Researcher: How does an antibody grip a surface where charged arginines sit among small hydrophobic side chains and exposed backbone? That is the problem posed by the molybdopterin synthase sulfur carrier subunit from Ectothiorhodospiraceae.

The target is MELELHGVLSEAAGRERMELGVAPGERVADVLERLGAEVPELVPHLARVACAVGDTLVPRATVLEGNERLALLPPVSGG

The starting Fv is VH: EVQLVQSGAEVKKPGSSVKVSCKASGYNFTLYDISWVRQAPGQGLEWMGEIFNFYDFAYYAQKFQGRVTITADESTSTAYMELSSLRSEDTAVYYCARVQLGNPEFDYWGQGTLVTVSS VL: NFMLTQPHSVSESPGKTVTISCTRSSGKTNKYGWQWYQQRPGSAPTTVIYRYDKRPSGVPDRFSGSIDSSSNSASLTISGLKTEDEADYYCQSYDYPIAIWVFGGGTKLTVL

Backbone model:
Amino acid sequence: MELELHGVLSEAAGRERMELGVAPGERVADVLERLGAEVPELVPHLARVACAVGDTLVPRATVLEGNERLALLPPVSGG
Amino acid sequence: EVQLVQSGAEVKKPGSSVKVSCKASGYNFTLYDISWVRQAPGQGLEWMGEIFNFYDFAYYAQKFQGRVTITADESTSTAYMELSSLRSEDTAVYYCARVQLGNPEFDYWGQGTLVTVSS
Amino acid sequence: NFMLTQPHSVSESPGKTVTISCTRSSGKTNKYGWQWYQQRPGSAPTTVIYRYDKRPSGVPDRFSGSIDSSSNSASLTISGLKTEDEADYYCQSYDYPIAIWVFGGGTKLTVL
């Protein structure tokens, strides 16, 4: 699964995209927890992100098939 | 100065709904989220949900999923919390609080709104 | 998700030191996600500690916060206790994977 990191997330992680393996039945919330474990610098920012699959905002309880593109959208910084 | 001013106390019958308002001033409303917290008499604080004002997207505590709706009106800088199918155990003081940008904390609180549910 | 456990009440004499614990039931603590609130009767809560050990402007330096990763806990310490410190104290943490806030059950501090 491809993960897109936007705004302050890409700055903190030092990249705009990541590949993550997704197990059957894994939720968006589980992906966020794994991301925070792998890239601890992101954890303060993950508290406030919106999550989108394709062009649609989804709740963190959403179950993933494993082939999605998941975008993490922080609040607009700087103003 | 930052202020959150809530609507006045309400008395409701079981089965009805209540909508509490939280008018914000002194800051850019769309950049900060608003959380809602309630406190039953003699009890602790209970988080209900939060609206991400920039995205107009809300998250809810599981306990309230399906009964609570949290919205915001940018033109009036006002957040709303509506709780439906009221029961006597919903009697509480309801607070709105601003969520600090970049630091996950509630930095300003409204004065509270007492909602009494009685037959 | 997780729970935050606090002692129901603590008491201590003026001038002494009290520590209020807050233990997370599961998962590892994120040091940036811990807050403490003070609530006096009839009033809204106010922040006394954020980001585990920071004081907002106006909060006396006798209030301090700490974390202990080995016990998955945070602590609020109040030294030089004053009678005006008598209040309810709540810890709070954020469950970032599921976007929820969790409060501890609260601790009533009596200064006597």

Modeller: Every structure and outcome here is computed, not measured in an assay. Numbering is sequential along each chain; H: and L: mark the antibody's heavy and light chains, and target residues have no prefix. Each step is compared with the running best.

Researcher: What does H:D33W + L:Y94W + L:Y96H + L:P97Y do?

Modeller: It ranks lower, with no reliable pose. It removes the H:Asp33 salt bridge to Arg48 and replaces two tyrosines that hydrogen-bond to target backbone, at Ala47 and Glu33. Any of these could matter.

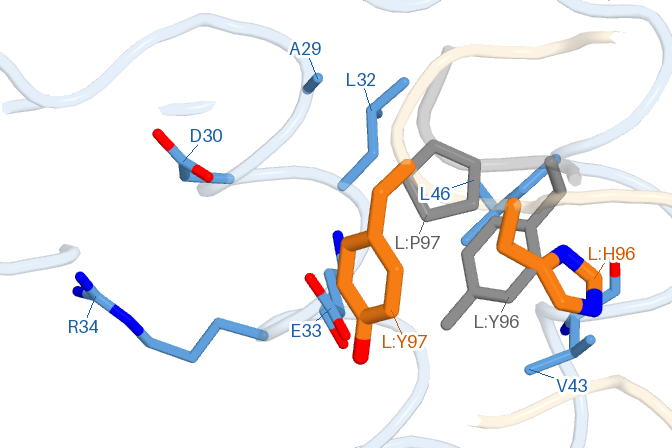
L:Y96H + L:P97Y overlaid on the earlier pose near Glu33, with old side chains gray, new ones orange and target residues blue. Dashes in these pictures mark polar contacts in a single prediction; a bond that most other predictions lack is treated as absent in the text.

Researcher: And H:L31I + L:N30F + L:Y96F?

Modeller: It underperforms in silico, and its placement is uncertain. Phenylalanine lacks the hydroxyl that L:Tyr96 offers the Glu33 backbone, and a ring replacing L:Asn30 might crowd Val43.

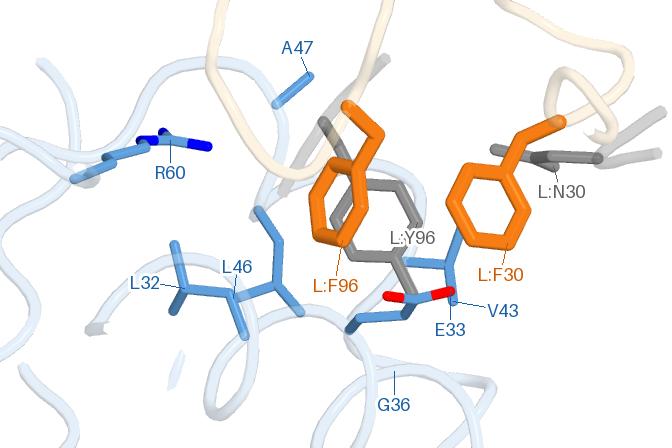
L:Y96F + L:N30F beside Glu33 and Val43.

Researcher: What about H:Y55F + H:Y59L + L:Y96M?

Modeller: That ranks far lower. Three tyrosines go: H:Tyr55 bonds to the backbone of Leu73 and Pro74, H:Tyr59 rests against Arg60, and L:Tyr96 lies between Glu33 and Leu46. Without a dependable pose, lost hydroxyls and ring packing are only plausible causes.

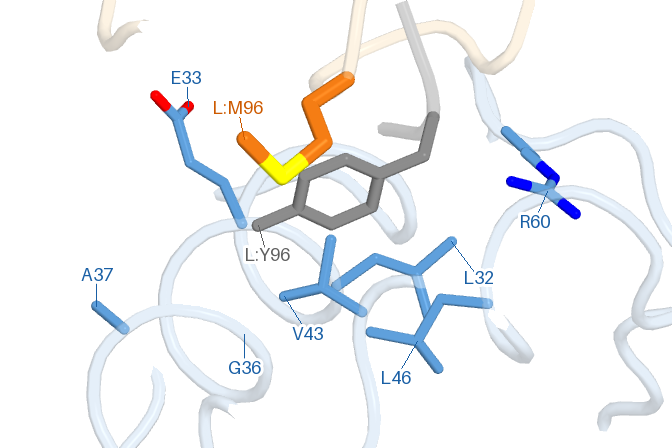
L:Y96M overlaid on the earlier pose near Glu33 and Leu46.

Researcher: How does H:Y59W + L:Y94T + L:P97D fare?

Modeller: It is computed to be unfavorable, with the geometry unresolved. Threonine may be too short to reach Ala47, and aspartate could repel Glu33, which L:Pro97 touches.

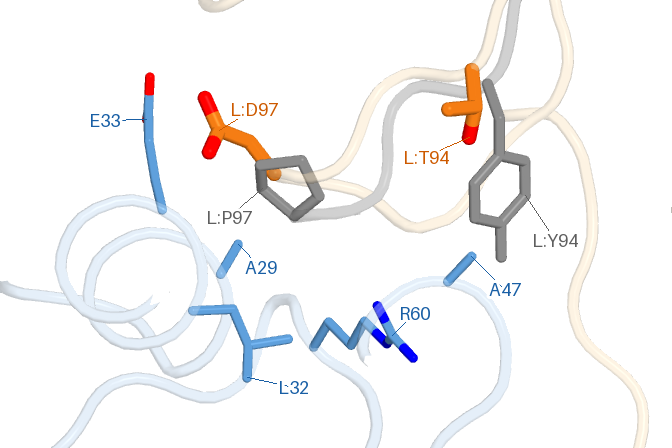
L:P97D + L:Y94T overlaid on the earlier pose near Glu33 and Ala47.

Researcher: And H:L31N alone?

Modeller: It ranks higher and becomes the running best. Leucine only grazes Arg48 and Gly79, whereas asparagine hydrogen-bonds to the Gly78 backbone. An amide seems to suit this glycine tail, which has no side chains to bury. H:Leu101 also gains Pro75, while L:Tyr96 loses Gly36.

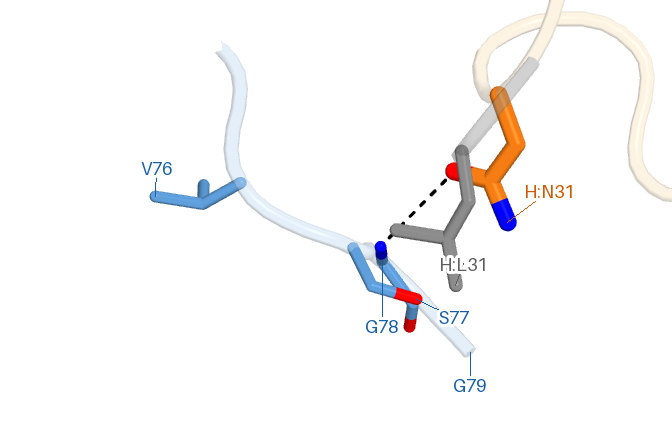
H:L31N beside Gly78 and Gly79.

Researcher: What comes of H:F54G + H:P104R + L:Y94E?

Modeller: It is expected to reduce affinity. No pose is trustworthy, but glycine removes the ring covering Pro75 and Val76, and arginine replaces a proline against Ala47, possibly bringing like charge near Arg48. The L:Tyr94 hydrogen bonds to Ala47 and Arg48 are also at stake.

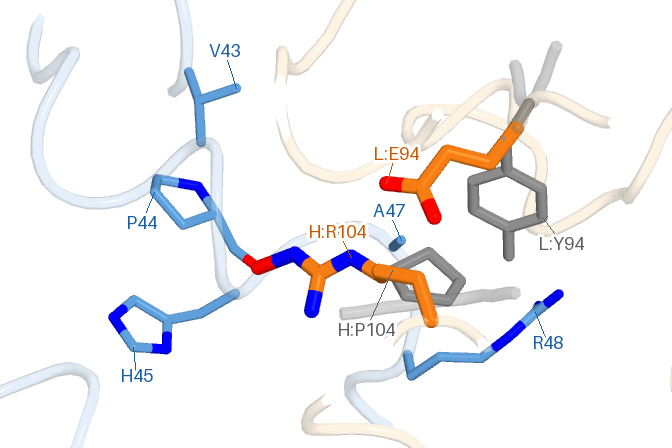
H:P104R + L:Y94E near Ala47 and Arg48.

Researcher: What about L:I98L?

Modeller: It ranks about the same and is not kept. Both isomers touch Ala29, apparently equally well.

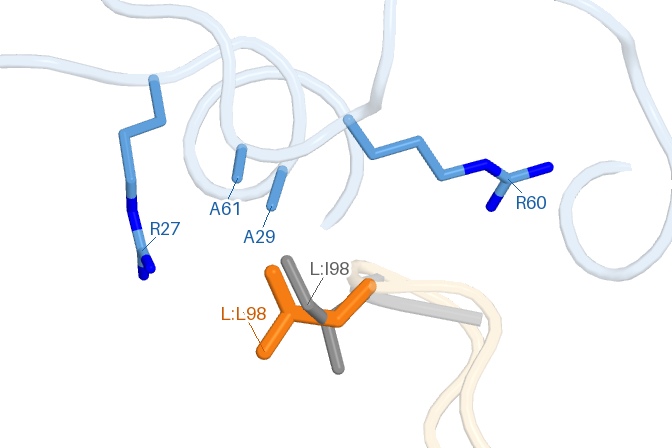
L:I98L beside Ala29.

Researcher: And H:N28T + H:F52L + L:Y32S + L:P97V?

Modeller: It underperforms badly in silico. The original residues bond to the Gly79 backbone and lie against Arg48, Pro44, and Ala29 with Glu33, respectively. Their replacements cannot be placed reliably, so the cause stays open.

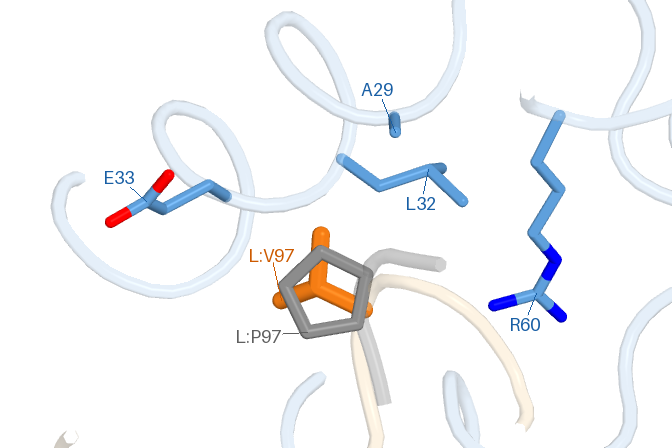
L:P97V near Ala29 and Glu33.

Researcher: How about H:N28L + H:D33N + L:P97A?

Modeller: It ranks much lower, without a settled pose. Leucine cannot reproduce the H:Asn28 side-chain bond to Gly79, and neutral H:Asn33 cannot form a salt bridge with Arg48. Alanine also offers less surface to Ala29 and Glu33.

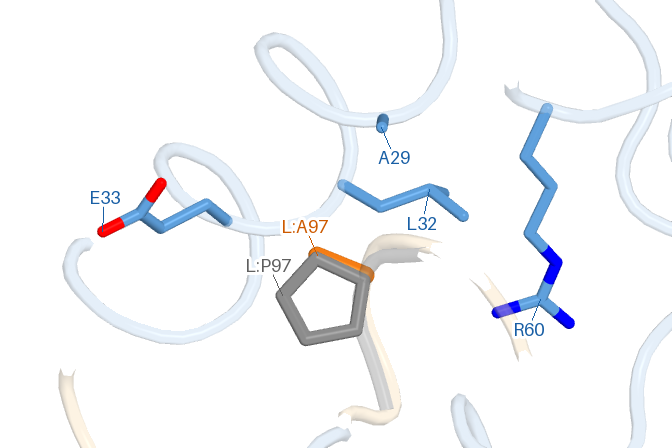
L:P97A near Ala29 and Glu33.

Researcher: What does H:F52K + H:Y55F + L:Y32H + L:P97A give?

Modeller: It is computed to be strongly unfavorable. The structure is uncertain, but lysine would put positive charge where a ring meets Arg48, and the H:Tyr55 hydroxyl disappears. Packing at Pro44 and Ala29 may change too.

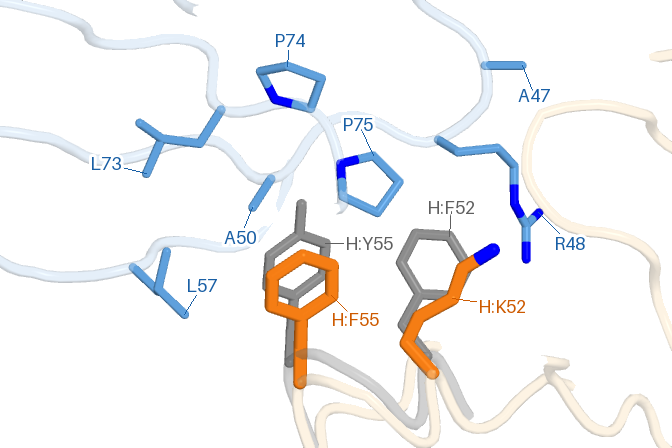
H:Y55F + H:F52K overlaid on the earlier pose near Arg48 and Pro74.

Researcher: And H:F57R by itself?

Modeller: It ranks far lower. H:Phe57 lies against Val58 and Pro59, and arginine yields no convincing pose. This nonpolar patch probably accommodates a charge poorly.

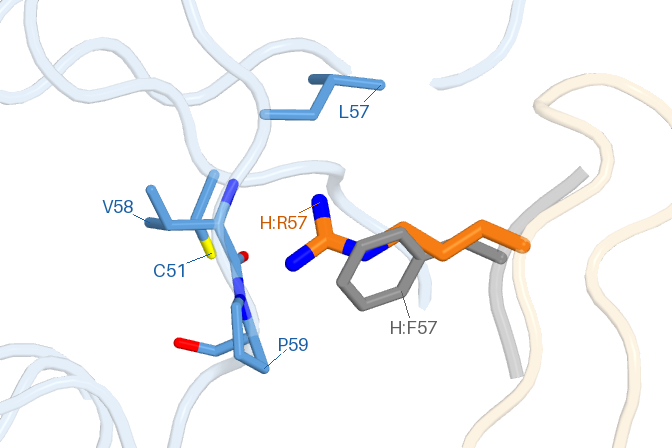
H:F57R overlaid on the earlier pose near Val58 and Pro59.

Researcher: What about L:G33S + L:Y94E + L:P97A?

Modeller: It outperforms the running best in silico by a wide margin and replaces it. The contacts do not readily explain why. L:Ser33, like the glycine, has no steady partner; L:Glu94 gives up the tyrosine's bonds and just brushes Val43; L:Ala97 only grazes Glu33. H:Asp33 and H:Glu50 even lose their salt bridges to Arg48.

However, H:Phe52 gains Val49 and Ala50, and L:Thr29 gains Val43, suggesting that the interface resettles. L:Y94E and L:P97A both appear in earlier losing steps, so a group's failure does not condemn each member.

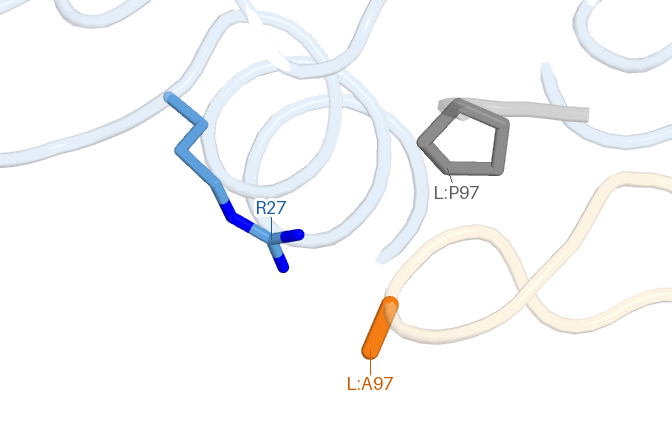
L:P97A with Arg27, the old binder overlaid on the new pose.

Researcher: And H:F52L + H:F54L + L:I98L + L:W101T?

Modeller: It is expected to enhance affinity, and all four substitutions carry forward. H:Leu52 keeps Ala50 but releases Arg48 and Val49, H:Leu54 adds Pro75 to Val76, and L:Leu98 reaches Ala29. L:Thr101 gives up the tryptophan's contact with Ala47.

Smaller side chains may let polar partners approach: H:Glu50 regains its salt bridge, and H:Tyr59 bonds to Arg60 and the Val49 backbone. The H:Asn31 bond to Gly78 is among the losses.

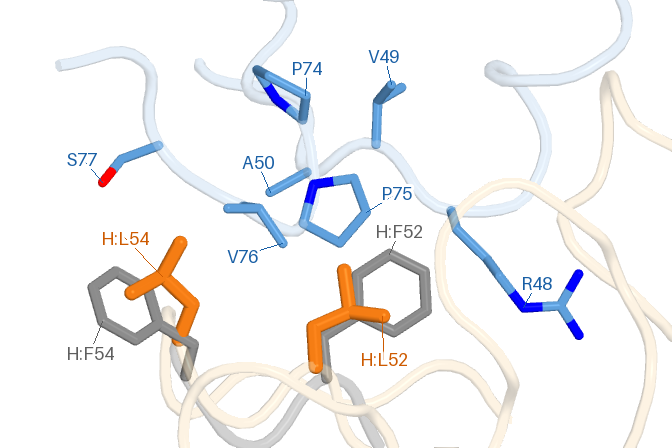
H:F52L + H:F54L near Ala50, Pro75 and Val76.

Researcher: How does H:D33R + H:Y59F + L:E94L do?

Modeller: It ranks far lower. H:Arg33 bonds to the Arg48 backbone but brings like charges together. L:Glu94, which by now forms a salt bridge with Arg48, becomes a leucine against Ala47, and H:Phe59 loses the tyrosine's hold on Val49 and Arg60. Each change plausibly worsens the fit to the arginines.

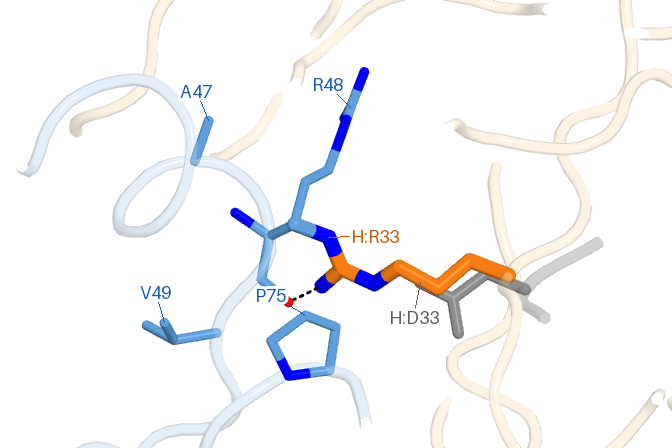
H:D33R beside Arg48.

Researcher: What of H:Y55F + H:P104Q + L:N30L + L:Y96F?

Modeller: It is expected to reduce affinity sharply. Both phenylalanines keep the ring packing but lose the hydroxyl bonds to backbone at Pro74 and Glu33. L:Leu30 still meets Val43, and H:Gln104 gains a bond to Arg48. The hydroxyls look important, although L:Glu94 also loses its salt bridge and H:Leu54 loses Val76.

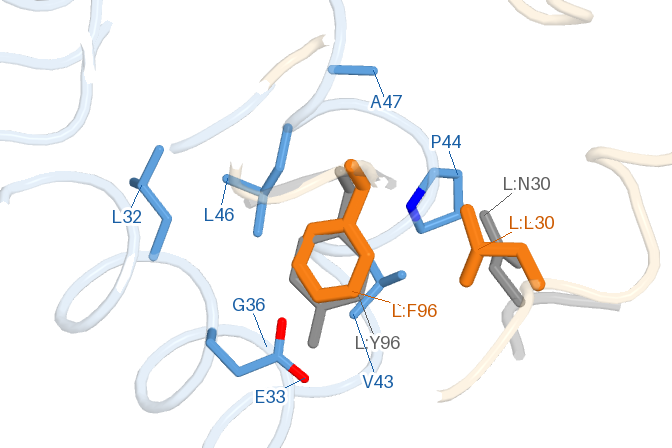
L:Y96F + L:N30L near Glu33 and Val43.

Researcher: And H:G102K + L:K28S + L:A99G?

Modeller: This step is computed to be favorable and is kept. Neither H:Gly102 nor the lysine has a steady contact, L:Ser28 merely skims Glu33, and L:Gly99 loosens the alanine's contact with Arg60. The benefit may be indirect: H:Glu50, H:Tyr55 and H:Leu101 gain packing against Arg48, Leu57 and Pro75, while light-chain contacts with Pro44 and Ala29 fade.

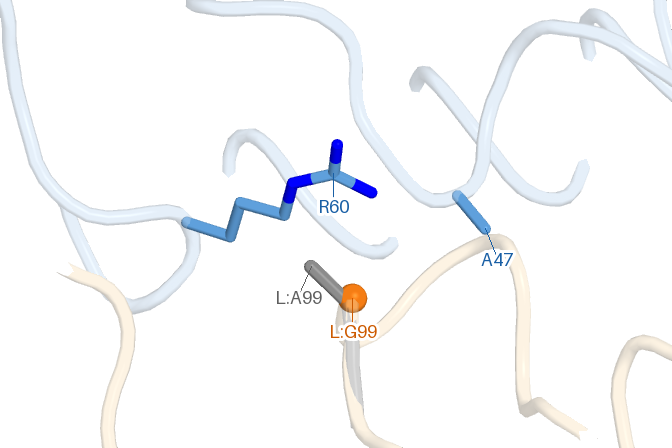
L:A99G near Ala47 and Arg60.

Researcher: What about H:T30R + H:V99I + H:F106L + L:N30G?

Modeller: It ranks lower. H:Ile99 preserves the contact with Arg48, but H:Arg30 and H:Leu106 lose faint contacts, and L:Gly30 no longer reaches Val43. That loss, or H:Tyr55 leaving Leu57, may outweigh the added packing of L:Tyr96 against Glu33.

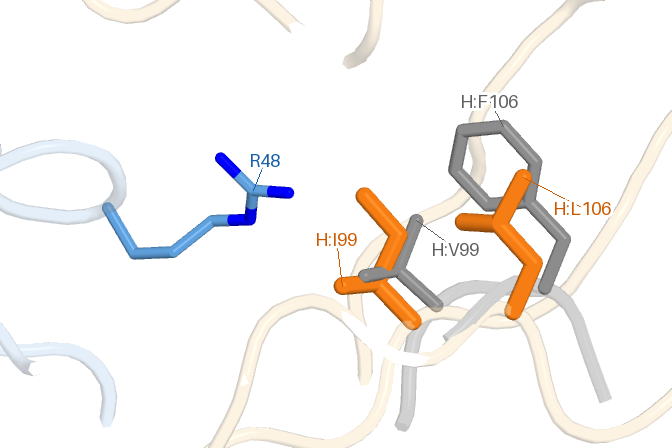
H:V99I + H:F106L around Arg48.

Researcher: Which design is best overall?

Modeller: The one that ranks far higher than the start by combining H:L31N + H:F52L + H:F54L + H:G102K with L:K28S + L:G33S + L:Y94E + L:P97A + L:I98L + L:A99G + L:W101T. Its interface is confidently predicted.

Its sequence is VH: EVQLVQSGAEVKKPGSSVKVSCKASGYNFTNYDISWVRQAPGQGLEWMGEILNLYDFAYYAQKFQGRVTITADESTSTAYMELSSLRSEDTAVYYCARVQLKNPEFDYWGQGTLVTVSS VL: NFMLTQPHSVSESPGKTVTISCTRSSGSTNKYSWQWYQQRPGSAPTTVIYRYDKRPSGVPDRFSGSIDSSSNSASLTISGLKTEDEADYYCQSEDYALGITVFGGGTKLTVL

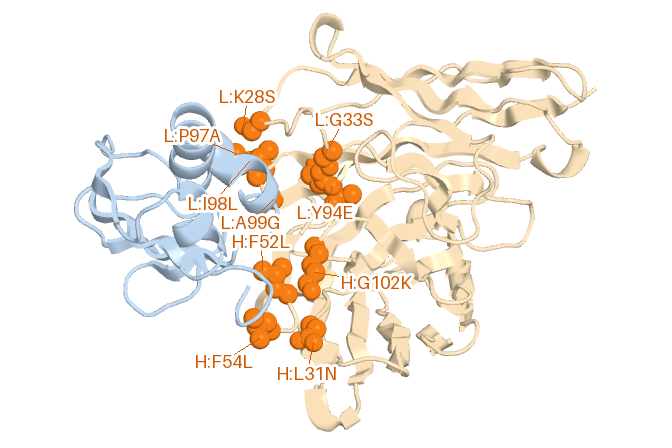
The final complex, with the target pale blue, the binder pale orange and side chains that differ from the start as orange spheres.

Researcher: What does this target want from a binder?

Modeller: The predictions favor acidic partners for Arg48, here H:Glu50 and L:Glu94. They favor tyrosines that both pack and bond to exposed backbone: H:Tyr55 at Pro74, H:Tyr59 at Val49 and L:Tyr96 at Glu33. Arg60 takes hydrogen bonds from H:Tyr59 and the backbone of L:Tyr96 and L:Ala97.

Nonpolar side chains suit the remaining patches, with H:Phe57 over Leu57 to Pro59, H:Leu52 on Ala50, and H:Leu54 and H:Leu101 on Pro75 and Val76.

The predictions disfavor arginine in place of H:Phe57, positive charge close to Arg48, and removing those tyrosine hydroxyls. Only the first warning rests on an isolated substitution; the others are inferred from combinations.